Student: This site poses a mixed chemical problem. Arginines and lysines put positive charge on its surface, greasy and aromatic side chains sit among them, and loops leave backbone groups exposed. How can one small protein suit all three? The target is an ASCH domain-containing protein from Terriglobales, perhaps only one domain of it, and the binder is a 71-residue minibinder.
Target sequence: MGLYNFQKRFVPDILAGRKRHTIRAERAHPDVPGNTLHLYTGLRQKGAKLLMRVCCTKVENIRISLNGVITVDDIALSNDECEQLARRDGFLGRRSFMAFWKGRLPFEGHIIHWKFEGKQ
Starting binder sequence: QLSPVELTRAMYSLKDSPNSAIARATRKFMDEARKNGILNEDGDDMDDEELEEFLQAFEELLKRAGILEQQ

A model of the two together, with the target as the first chain:
Amino acid sequence: MGLYNFQKRFVPDILAGRKRHTIRAERAHPDVPGNTLHLYTGLRQKGAKLLMRVCCTKVENIRISLNGVITVDDIALSNDECEQLARRDGFLGRRSFMAFWKGRLPFEGHIIHWKFEGKQ
Amino acid sequence: QLSPVELTRAMYSLKDSPNSAIARATRKFMDEARKNGILNEDGDDMDDEELEEFLQAFEELLKRAGILEQQ
Repeated sequence: MGLYNFQKRFVPDILAGRKRHTIRAERAHPDVPGNTLHLYTGLRQKGAKLLMRVCCTKVENIRISLNGVITVDDIALSNDECEQLARRDGFLGRRSFMAFWKGRLPFEGHIIHWKFEGKQ
Repeated sequence: QLSPVELTRAMYSLKDSPNSAIARATRKFMDEARKNGILNEDGDDMDDEELEEFLQAFEELLKRAGILEQQ
């Protein structure tokens, strides 16, 4: 049910289990912990692929202000926390993360986390 | 019922269908999607619910064209 499409640049981190969350706008039918997330790449282009199906473990609220202040569940992140969030989200660091958000601010939405089922 | 991957691949195949009515309908559907930003080369949209609805609309097109079984 929960469909999540990713740019190809995130695919190696997703498959390796280094990226275990995504930041998305509010949905009319939001996922909650326990829901199955369907992770795809390329659904908007030729060459679509299903990457994996994963279990949602946590959903946090996130806001990113026009001046780049990141707030998670109503708590502003420190510079170190922003750097860590950016890297976990699949960016090289805060600079590349904020470049992605340029032109999309202010933003309000969710951080949707999943459990990586690496090896049995 | 077709998966999101099967629907996307069908769309890219049927735009070049030897059946000209199917090819024109598919191309028209895809052109509207590109105009609205649903199909694009960058591929990372913040609203994948719109994408899911778009793929369901394409499945309905296939049913009306007789390519898929109606329910």

Tutor: We take the edits in order, comparing each trial with the parent sequence, the best design so far. The structures are computed models, and every verdict on binding is a prediction that rests on a score of the modelled interface, not a measurement.

Student: Trial 1 combines p.Val5Tyr and p.Leu39Tyr with p.Asp48Tyr. Positions 5 and 48 are on binder helices and 39 is in a loop. What happens?

Tutor: The triple variant is far inferior by the score, so the parent sequence stays. In the parent, Val5 packs against target Tyr40, Ala48, Lys49 and Leu50, and Leu39 lies against Arg44. Asp48 forms salt bridges with Arg24 and Arg27. The model can't place the variant with confidence, so there are no new contacts to read. One likely factor is that tyrosine lacks the negative charge that pairs with those arginines, but the three edits can't be separated.

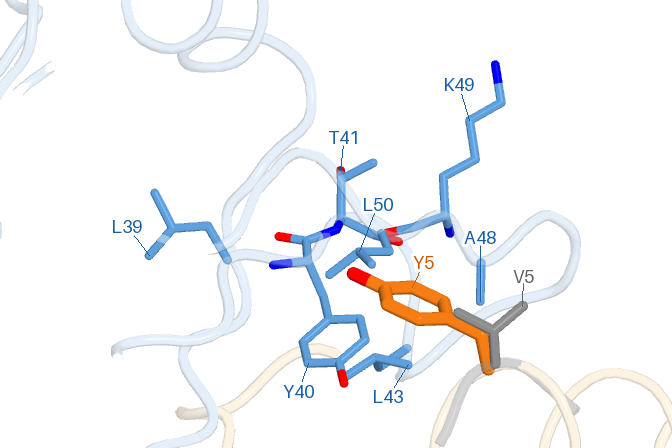
Binder p.Val5Tyr near target Tyr40, Leu43, Ala48, Lys49 and Leu50, with the old side chain gray, the new one orange and the target blue. Each close-up shows one of several predicted models, with close polar atoms joined by dashes; only those that persist from model to model count as bonds in the text.

Student: Trial 2 is p.Tyr12Leu alone, on the first helix. Tyr12 packs on target Gln45 and Lys46. Is leucine enough there?

Tutor: It is expected to be a weaker binder, and the edit is dropped. Leu12 still touches Gln45 and Lys46, so the list of neighbours hardly explains the loss. Perhaps what matters is what leucine lacks: an aromatic ring and a polar hydroxyl. Elsewhere, Val5 loses its contact with Leu50.

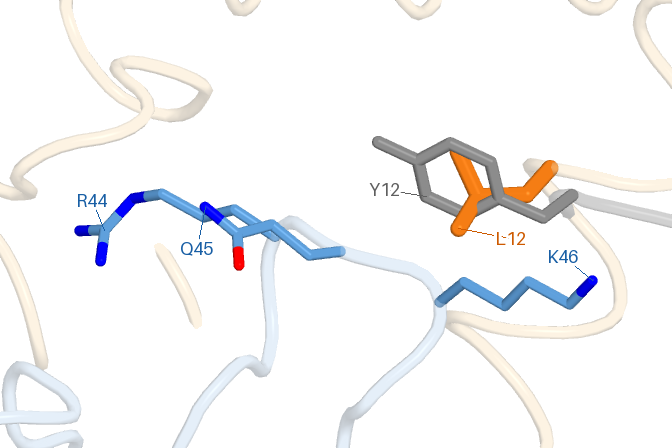
Binder p.Tyr12Leu beside target Arg44, Gln45 and Lys46.

Student: Trial 3 pairs p.Tyr12Ser with p.Met46Leu. Met46 is in a loop and packs on target Trp101.

Tutor: Predicted affinity falls sharply, and neither edit is kept. The modelled pose is too uncertain to show what replaces the old contacts. Serine is much smaller than tyrosine and probably can't cover Gln45 and Lys46 as well, which fits the leucine result. How much p.Met46Leu contributes is unknown.

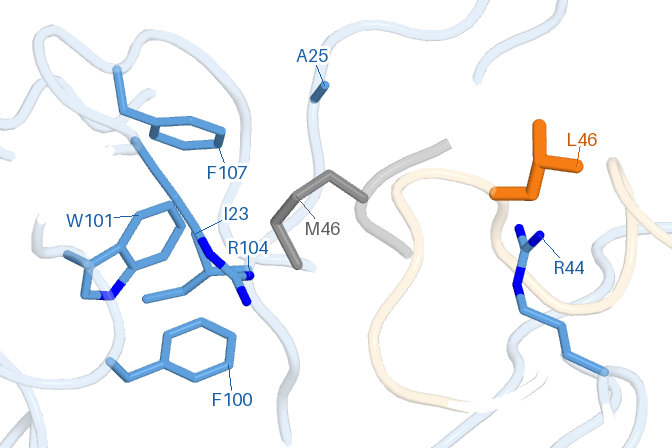
Binder p.Met46Leu near target Arg44, Trp101 and Arg104.

Student: Trial 4 is p.Leu39Phe alone, in the loop that runs past target Arg44.

Tutor: The score barely moves, so the parent sequence stays. Phe39 packs on Arg44 just as Leu39 does, which suggests that either greasy side chain can do this job. The backbone of Asn40 loses a hydrogen bond to Gln45, while Glu52 gains a contact with Met1.

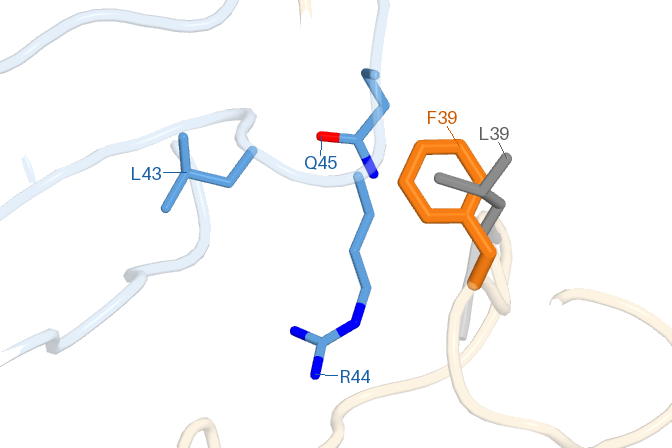
Binder p.Leu39Phe beside target Leu43, Arg44 and Gln45.

Student: Trial 5 has p.Pro4Leu at the start of the first helix, plus p.Glu49Val and p.Glu52Ile on the third.

Tutor: By the model, this one is much less likely to bind, and the edits go no further. Pro4 packs on Leu3, Tyr40 and Leu43, and Glu52 lies against Leu3. Glu49's side chain hydrogen-bonds to the backbone of Ala28 and His29. The new pose isn't trustworthy, but valine can't make those hydrogen bonds, which may be part of the damage. No single edit can be blamed.

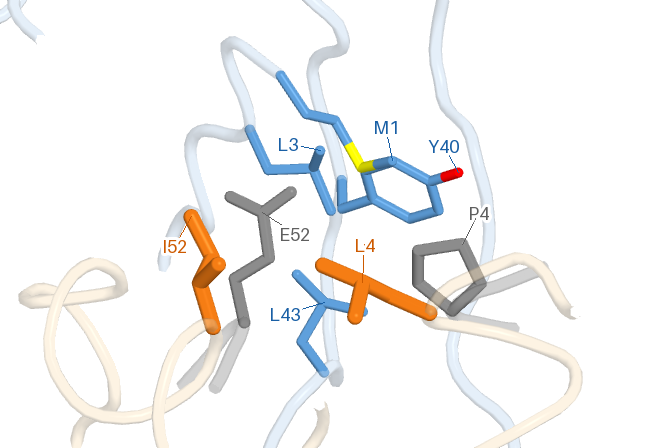
Binder p.Pro4Leu and p.Glu52Ile near target Met1, Leu3, Tyr40 and Leu43.

Student: Trial 6 is p.Asn40His alone. Asn40 uses its backbone to hydrogen-bond with target Arg44 and Gln45. What does histidine do?

Tutor: It is superior by the score, so His40 joins the parent sequence. The backbone hydrogen bonds give way to a side-chain hydrogen bond with Arg44 and packing against it. Tyr12 now touches Arg44 too. A plausible reason is that histidine's ring is larger than asparagine's side chain yet still polar, so it can do both.

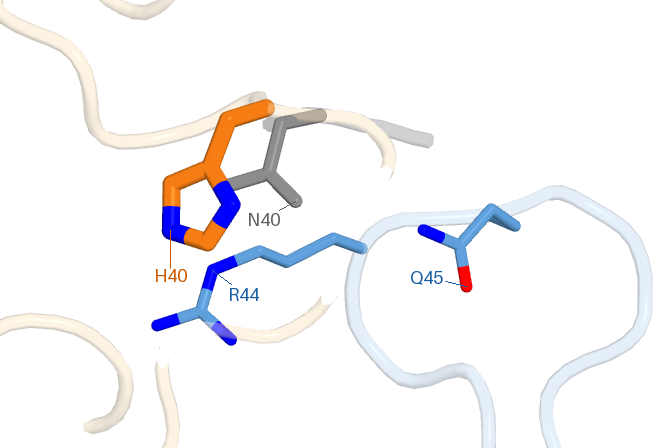
Binder p.Asn40His beside target Arg44 and Gln45.

Student: Trial 7 is p.Met46Gly alone, which removes the side chain that packs on Trp101.

Tutor: There is no real change in predicted affinity, and Met46 stays for now. Gly46 has only a slight contact with Arg44. Asp44 gains a hydrogen bond to Asn5 and Gly43 one to Gln45, but Tyr12 loses its contacts with Arg44. These gains and losses may roughly cancel, so the methionine looks dispensable here.

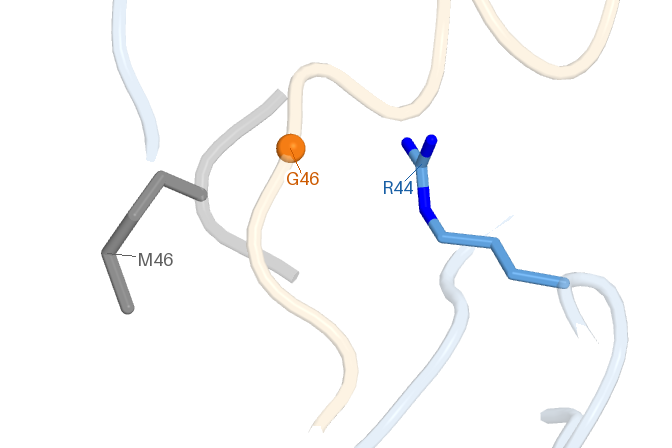
Binder p.Met46Gly near target Arg44, with the old binder laid onto the new pose.

Student: Trial 8 joins p.Glu41Ser and p.Asp45Asn, both in the loop before the third helix. Asp45 has a salt bridge with target Arg44 and touches Asn5.

Tutor: The model calls this a predicted loss, so both edits are rejected. Asn45 keeps only marginal contacts, with Ile23, Arg24 and Phe100. Asparagine is neutral, so it can't replace the salt bridge, a likely reason for the drop. Ser41 does gain a backbone hydrogen bond to Gln45, but the two edits aren't tested apart.

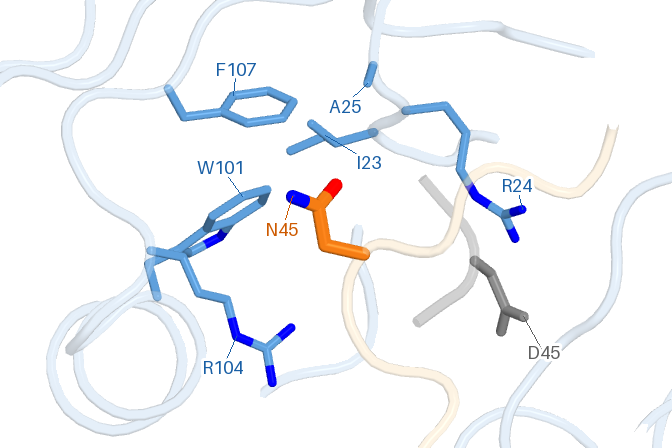
Binder p.Asp45Asn near target Ile23, Arg24, Trp101 and Arg104, with the old binder laid onto the new pose.

Student: Trial 9 has p.Tyr12Arg and p.Leu51Asn. Leu51, on the third helix, packs on target Asn5, Leu43 and Arg44.

Tutor: The pair is expected to be a far weaker binder, and the parent sequence is unchanged. With no dependable pose, only the old contacts can guide us. Arg12 would bring positive charge towards Arg44 and Lys46, which probably hurts. Replacing greasy Leu51 with a polar residue may hurt as well, and the trial can't divide the blame.

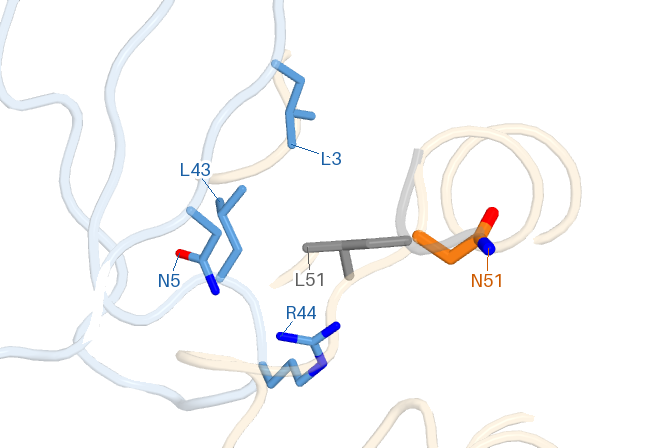
Binder p.Leu51Asn near target Leu3, Asn5, Leu43 and Arg44.

Student: Trial 10 is p.Asn19Asp alone, in a loop with no steady contact to the target.

Tutor: Predicted affinity stays level, and the edit isn't adopted. Asp19 doesn't reach the target either. The added negative charge is probably too remote to matter.

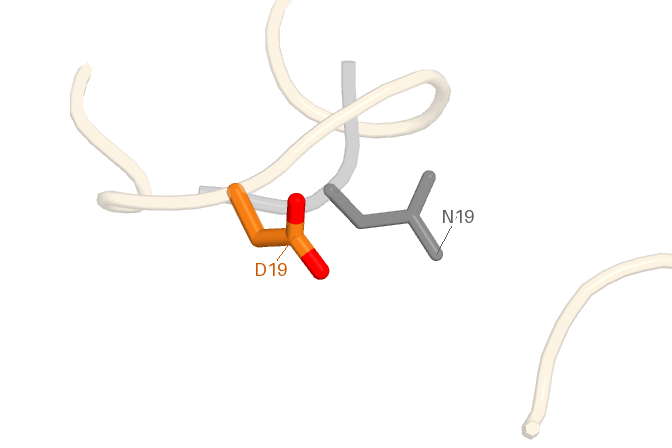
Binder p.Asn19Asp, with no target residue close enough to be drawn.

Student: Trial 11 combines p.His40Gln, p.Asp44Tyr and p.Asp48His. Asp44 only grazes target Arg104 in the parent.

Tutor: It is far less likely to bind, by the model, and all three edits are discarded. His40 was hydrogen-bonding to and packing on Arg44, while Asp48 held Arg24 and Arg27 through salt bridges. The variant's pose is unreliable. Losing two aspartates from a surface rich in arginine contacts is a reasonable suspect, though not a proven one.

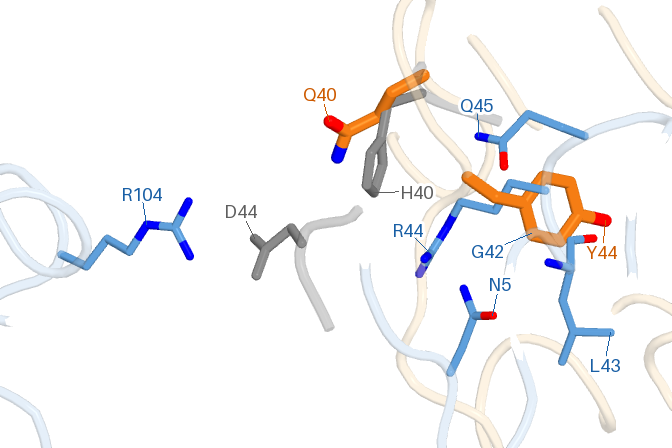
Binder p.His40Gln and p.Asp44Tyr near target Asn5, Leu43, Arg44 and Arg104.

Student: Trial 12 is p.Ile38Gly alone. Ile38's recorded contact is a backbone hydrogen bond to target Arg44, so does the side chain matter at all?

Tutor: It seems to, because the glycine variant is inferior by the score and isn't carried forward. Gly38 keeps the backbone hydrogen bond, so its own contact doesn't explain the loss. Elsewhere, Asp48 no longer packs on Tyr4 and Glu49 loses its hydrogen bond to His29. Removing the bulk of isoleucine may disturb the binder nearby, but that is only an inference.

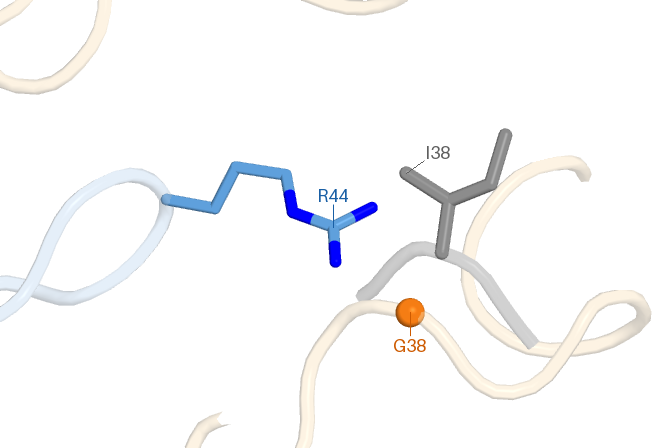
Binder p.Ile38Gly beside target Arg44.

Student: Trial 13 pairs p.His40Phe with p.Asp45Tyr, two aromatic residues in the loop near Arg44.

Tutor: This is a large predicted loss, and the parent sequence holds. The model gives no pose worth interpreting. Phenylalanine can't hydrogen-bond through its side chain as His40 does, and tyrosine lacks the charge Asp45 uses with Arg44. Either change could contribute.

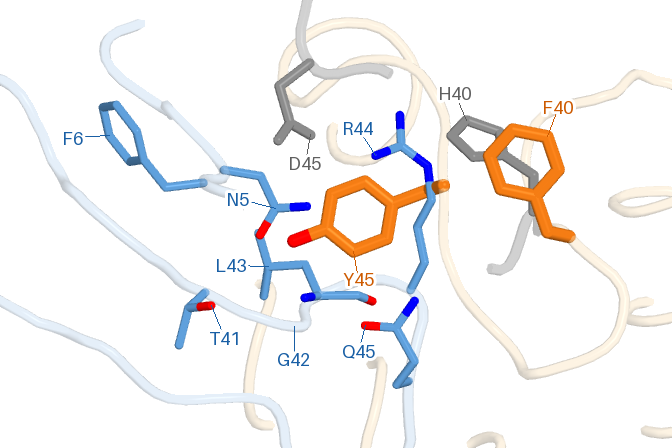
Binder p.His40Phe and p.Asp45Tyr near target Asn5, Leu43, Arg44 and Gln45.

Student: Trial 14 brings back p.Met46Gly, now with p.Val5Ala and p.Gln56Arg. Position 56 has no steady target contact.

Tutor: Predicted affinity rises, so all three edits enter the parent sequence. Ala5 still packs on Tyr40, Ala48 and Lys49, losing only Leu50. Asp44 gains hydrogen bonds to Asn5 and to the backbone of Gly42. Since p.Met46Gly alone made no difference, the gain seems to need one or both of the others. Alanine's smaller size may suit position 5, but p.Gln56Arg isn't tested separately.

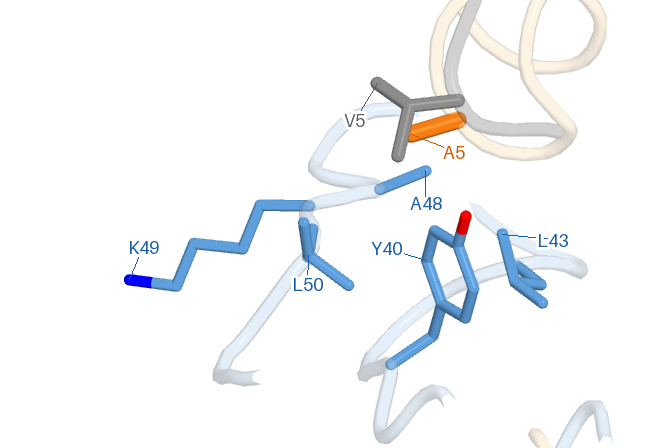
Binder p.Val5Ala near target Tyr40, Ala48, Lys49 and Leu50.

Student: Trial 15 goes smaller still with p.Ala5Gly, and adds p.Glu52Lys. Glu52 now hydrogen-bonds to the backbone of target Met1 and packs on Met1 and Leu3.

Tutor: The double variant is much inferior by the score, so Ala5 and Glu52 remain. Gly5 has only faint contact with Tyr40, Leu43 and Ala48, presumably because it has no side chain to pack. Lys52 keeps the hydrogen bond to Met1 and the contact with Leu3. Tyr12 also loses its hold on Arg44. The two edits remain entangled.

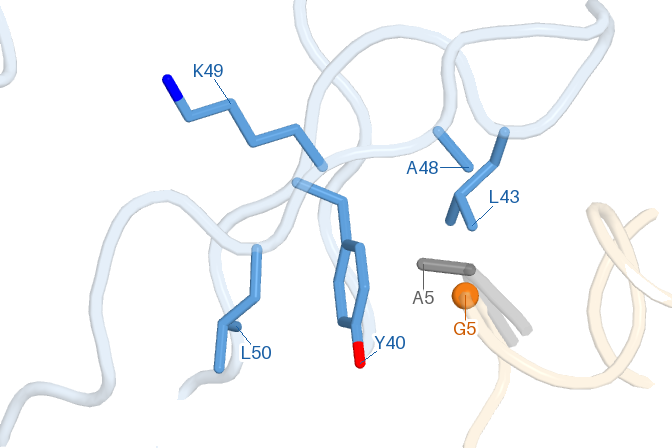
Binder p.Ala5Gly near target Tyr40, Leu43, Ala48 and Lys49.

Student: Trial 16 puts greasy residues at three acidic positions: p.Asp42Ile, p.Glu49Leu and p.Glu52Leu.

Tutor: It is expected to be a much weaker binder, and none of the three is kept. Leu52 still packs on Met1 and Leu3 but loses the hydrogen bond to Met1. Leu49 touches Arg27 but gives up its hydrogen bonds to Ala28 and His29. Leucine's nonpolar side chain can't make them, a likely part of the loss.

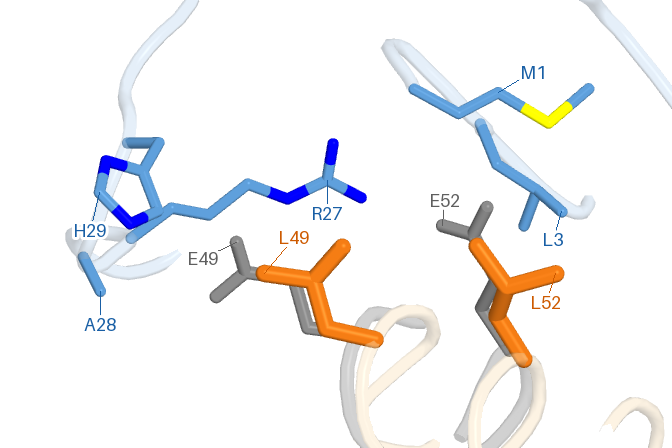
Binder p.Glu49Leu and p.Glu52Leu near target Met1, Leu3, Arg27, Ala28 and His29.

Student: Trial 17 has p.Thr8Ser on the first helix and p.Gly43Asn in the loop. Thr8 hydrogen-bonds to the backbone of target Leu43 and packs on Leu43 and Ala48.

Tutor: The pair is more likely to bind, by the model, and both edits join the parent sequence. Ser8 keeps the hydrogen bond and the Leu43 contact but leaves Ala48. Asn43, like Gly43, only skims Arg44 and Gln45. Asp44 gains packing on Gln45 and loses a backbone hydrogen bond to Arg44. These contacts don't clearly explain the gain, or say which edit brings it.

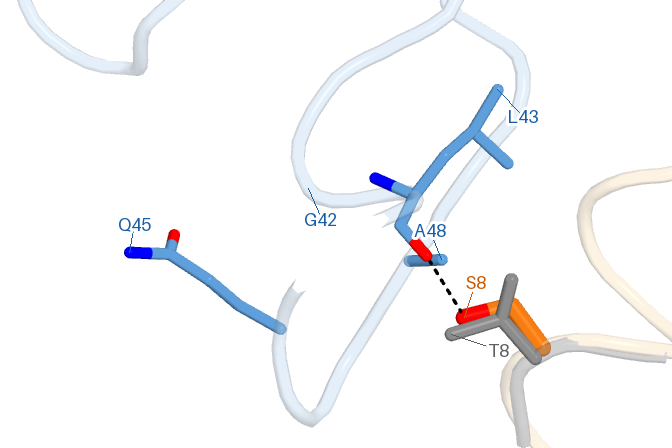
Binder p.Thr8Ser near target Gly42, Leu43, Gln45 and Ala48.

Student: Trial 18 combines p.Arg9Gln, p.Asp31Ala and p.His40Asn. Position 31 has no steady target contact, and His40 now only grazes Arg44.

Tutor: The result is a tie with the parent sequence, which therefore stays. Gln9 gains a side-chain hydrogen bond to the backbone of Ala48, while Leu51 loses its contact with Asn5. Asn40 touches Arg44 as lightly as His40 did, which may be why reversing that earlier edit costs little here.

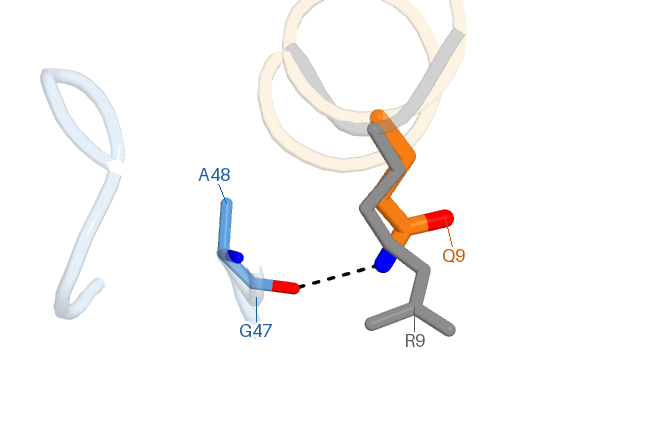
Binder p.Arg9Gln near target Gly47 and Ala48.

Student: So which design comes out best?

Tutor: The parent sequence from trial 17. It carries p.Val5Ala, p.Thr8Ser, p.Asn40His, p.Gly43Asn, p.Met46Gly and p.Gln56Arg, and is far superior to the starting design by the score.
Final binder sequence: QLSPAELSRAMYSLKDSPNSAIARATRKFMDEARKNGILHEDNDDGDDEELEEFLRAFEELLKRAGILEQQ

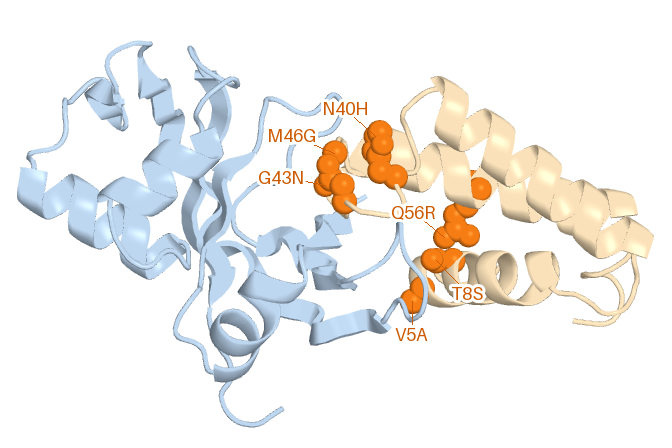
The whole modelled complex, with the target pale blue, the binder pale orange and the side chains that differ from the start shown as orange spheres.

Student: What does this target want from a binder?

Tutor: The predictions favor acids where the target is basic. Asp48 meets Arg24 and Arg27, and Asp45 pairs with Arg104 in the final model. Glu49 and Glu52 hydrogen-bond or pack along the target's Ala28–His29 and Met1–Leu3 stretches. Every trial that replaced one of these four scored worse, though always alongside other edits.

Tyr12 is the clearest case for an aromatic residue with a polar group, since leucine alone weakens the prediction. Leu51 and Pro4 supply greasy contact around Leu43, and each was replaced only in a losing combination. Position 39 accepts leucine or phenylalanine. Position 38 favors isoleucine over glycine, even though the backbone hydrogen bond survives.

At position 5, small but not absent looks best: alanine came with a gain, tyrosine and glycine with large losses, all in combinations. Serine at 8 is promising but untested alone. Histidine at 40 helped on its own early, yet asparagine did about as well in a later combination, so its value may depend on the surrounding sequence.

What to avoid, then, is trading the acids for neutral or greasy residues, putting positive charge at position 12, or stripping position 5 down to glycine. Edits far from the target, such as p.Asn19Asp, are predicted to change little.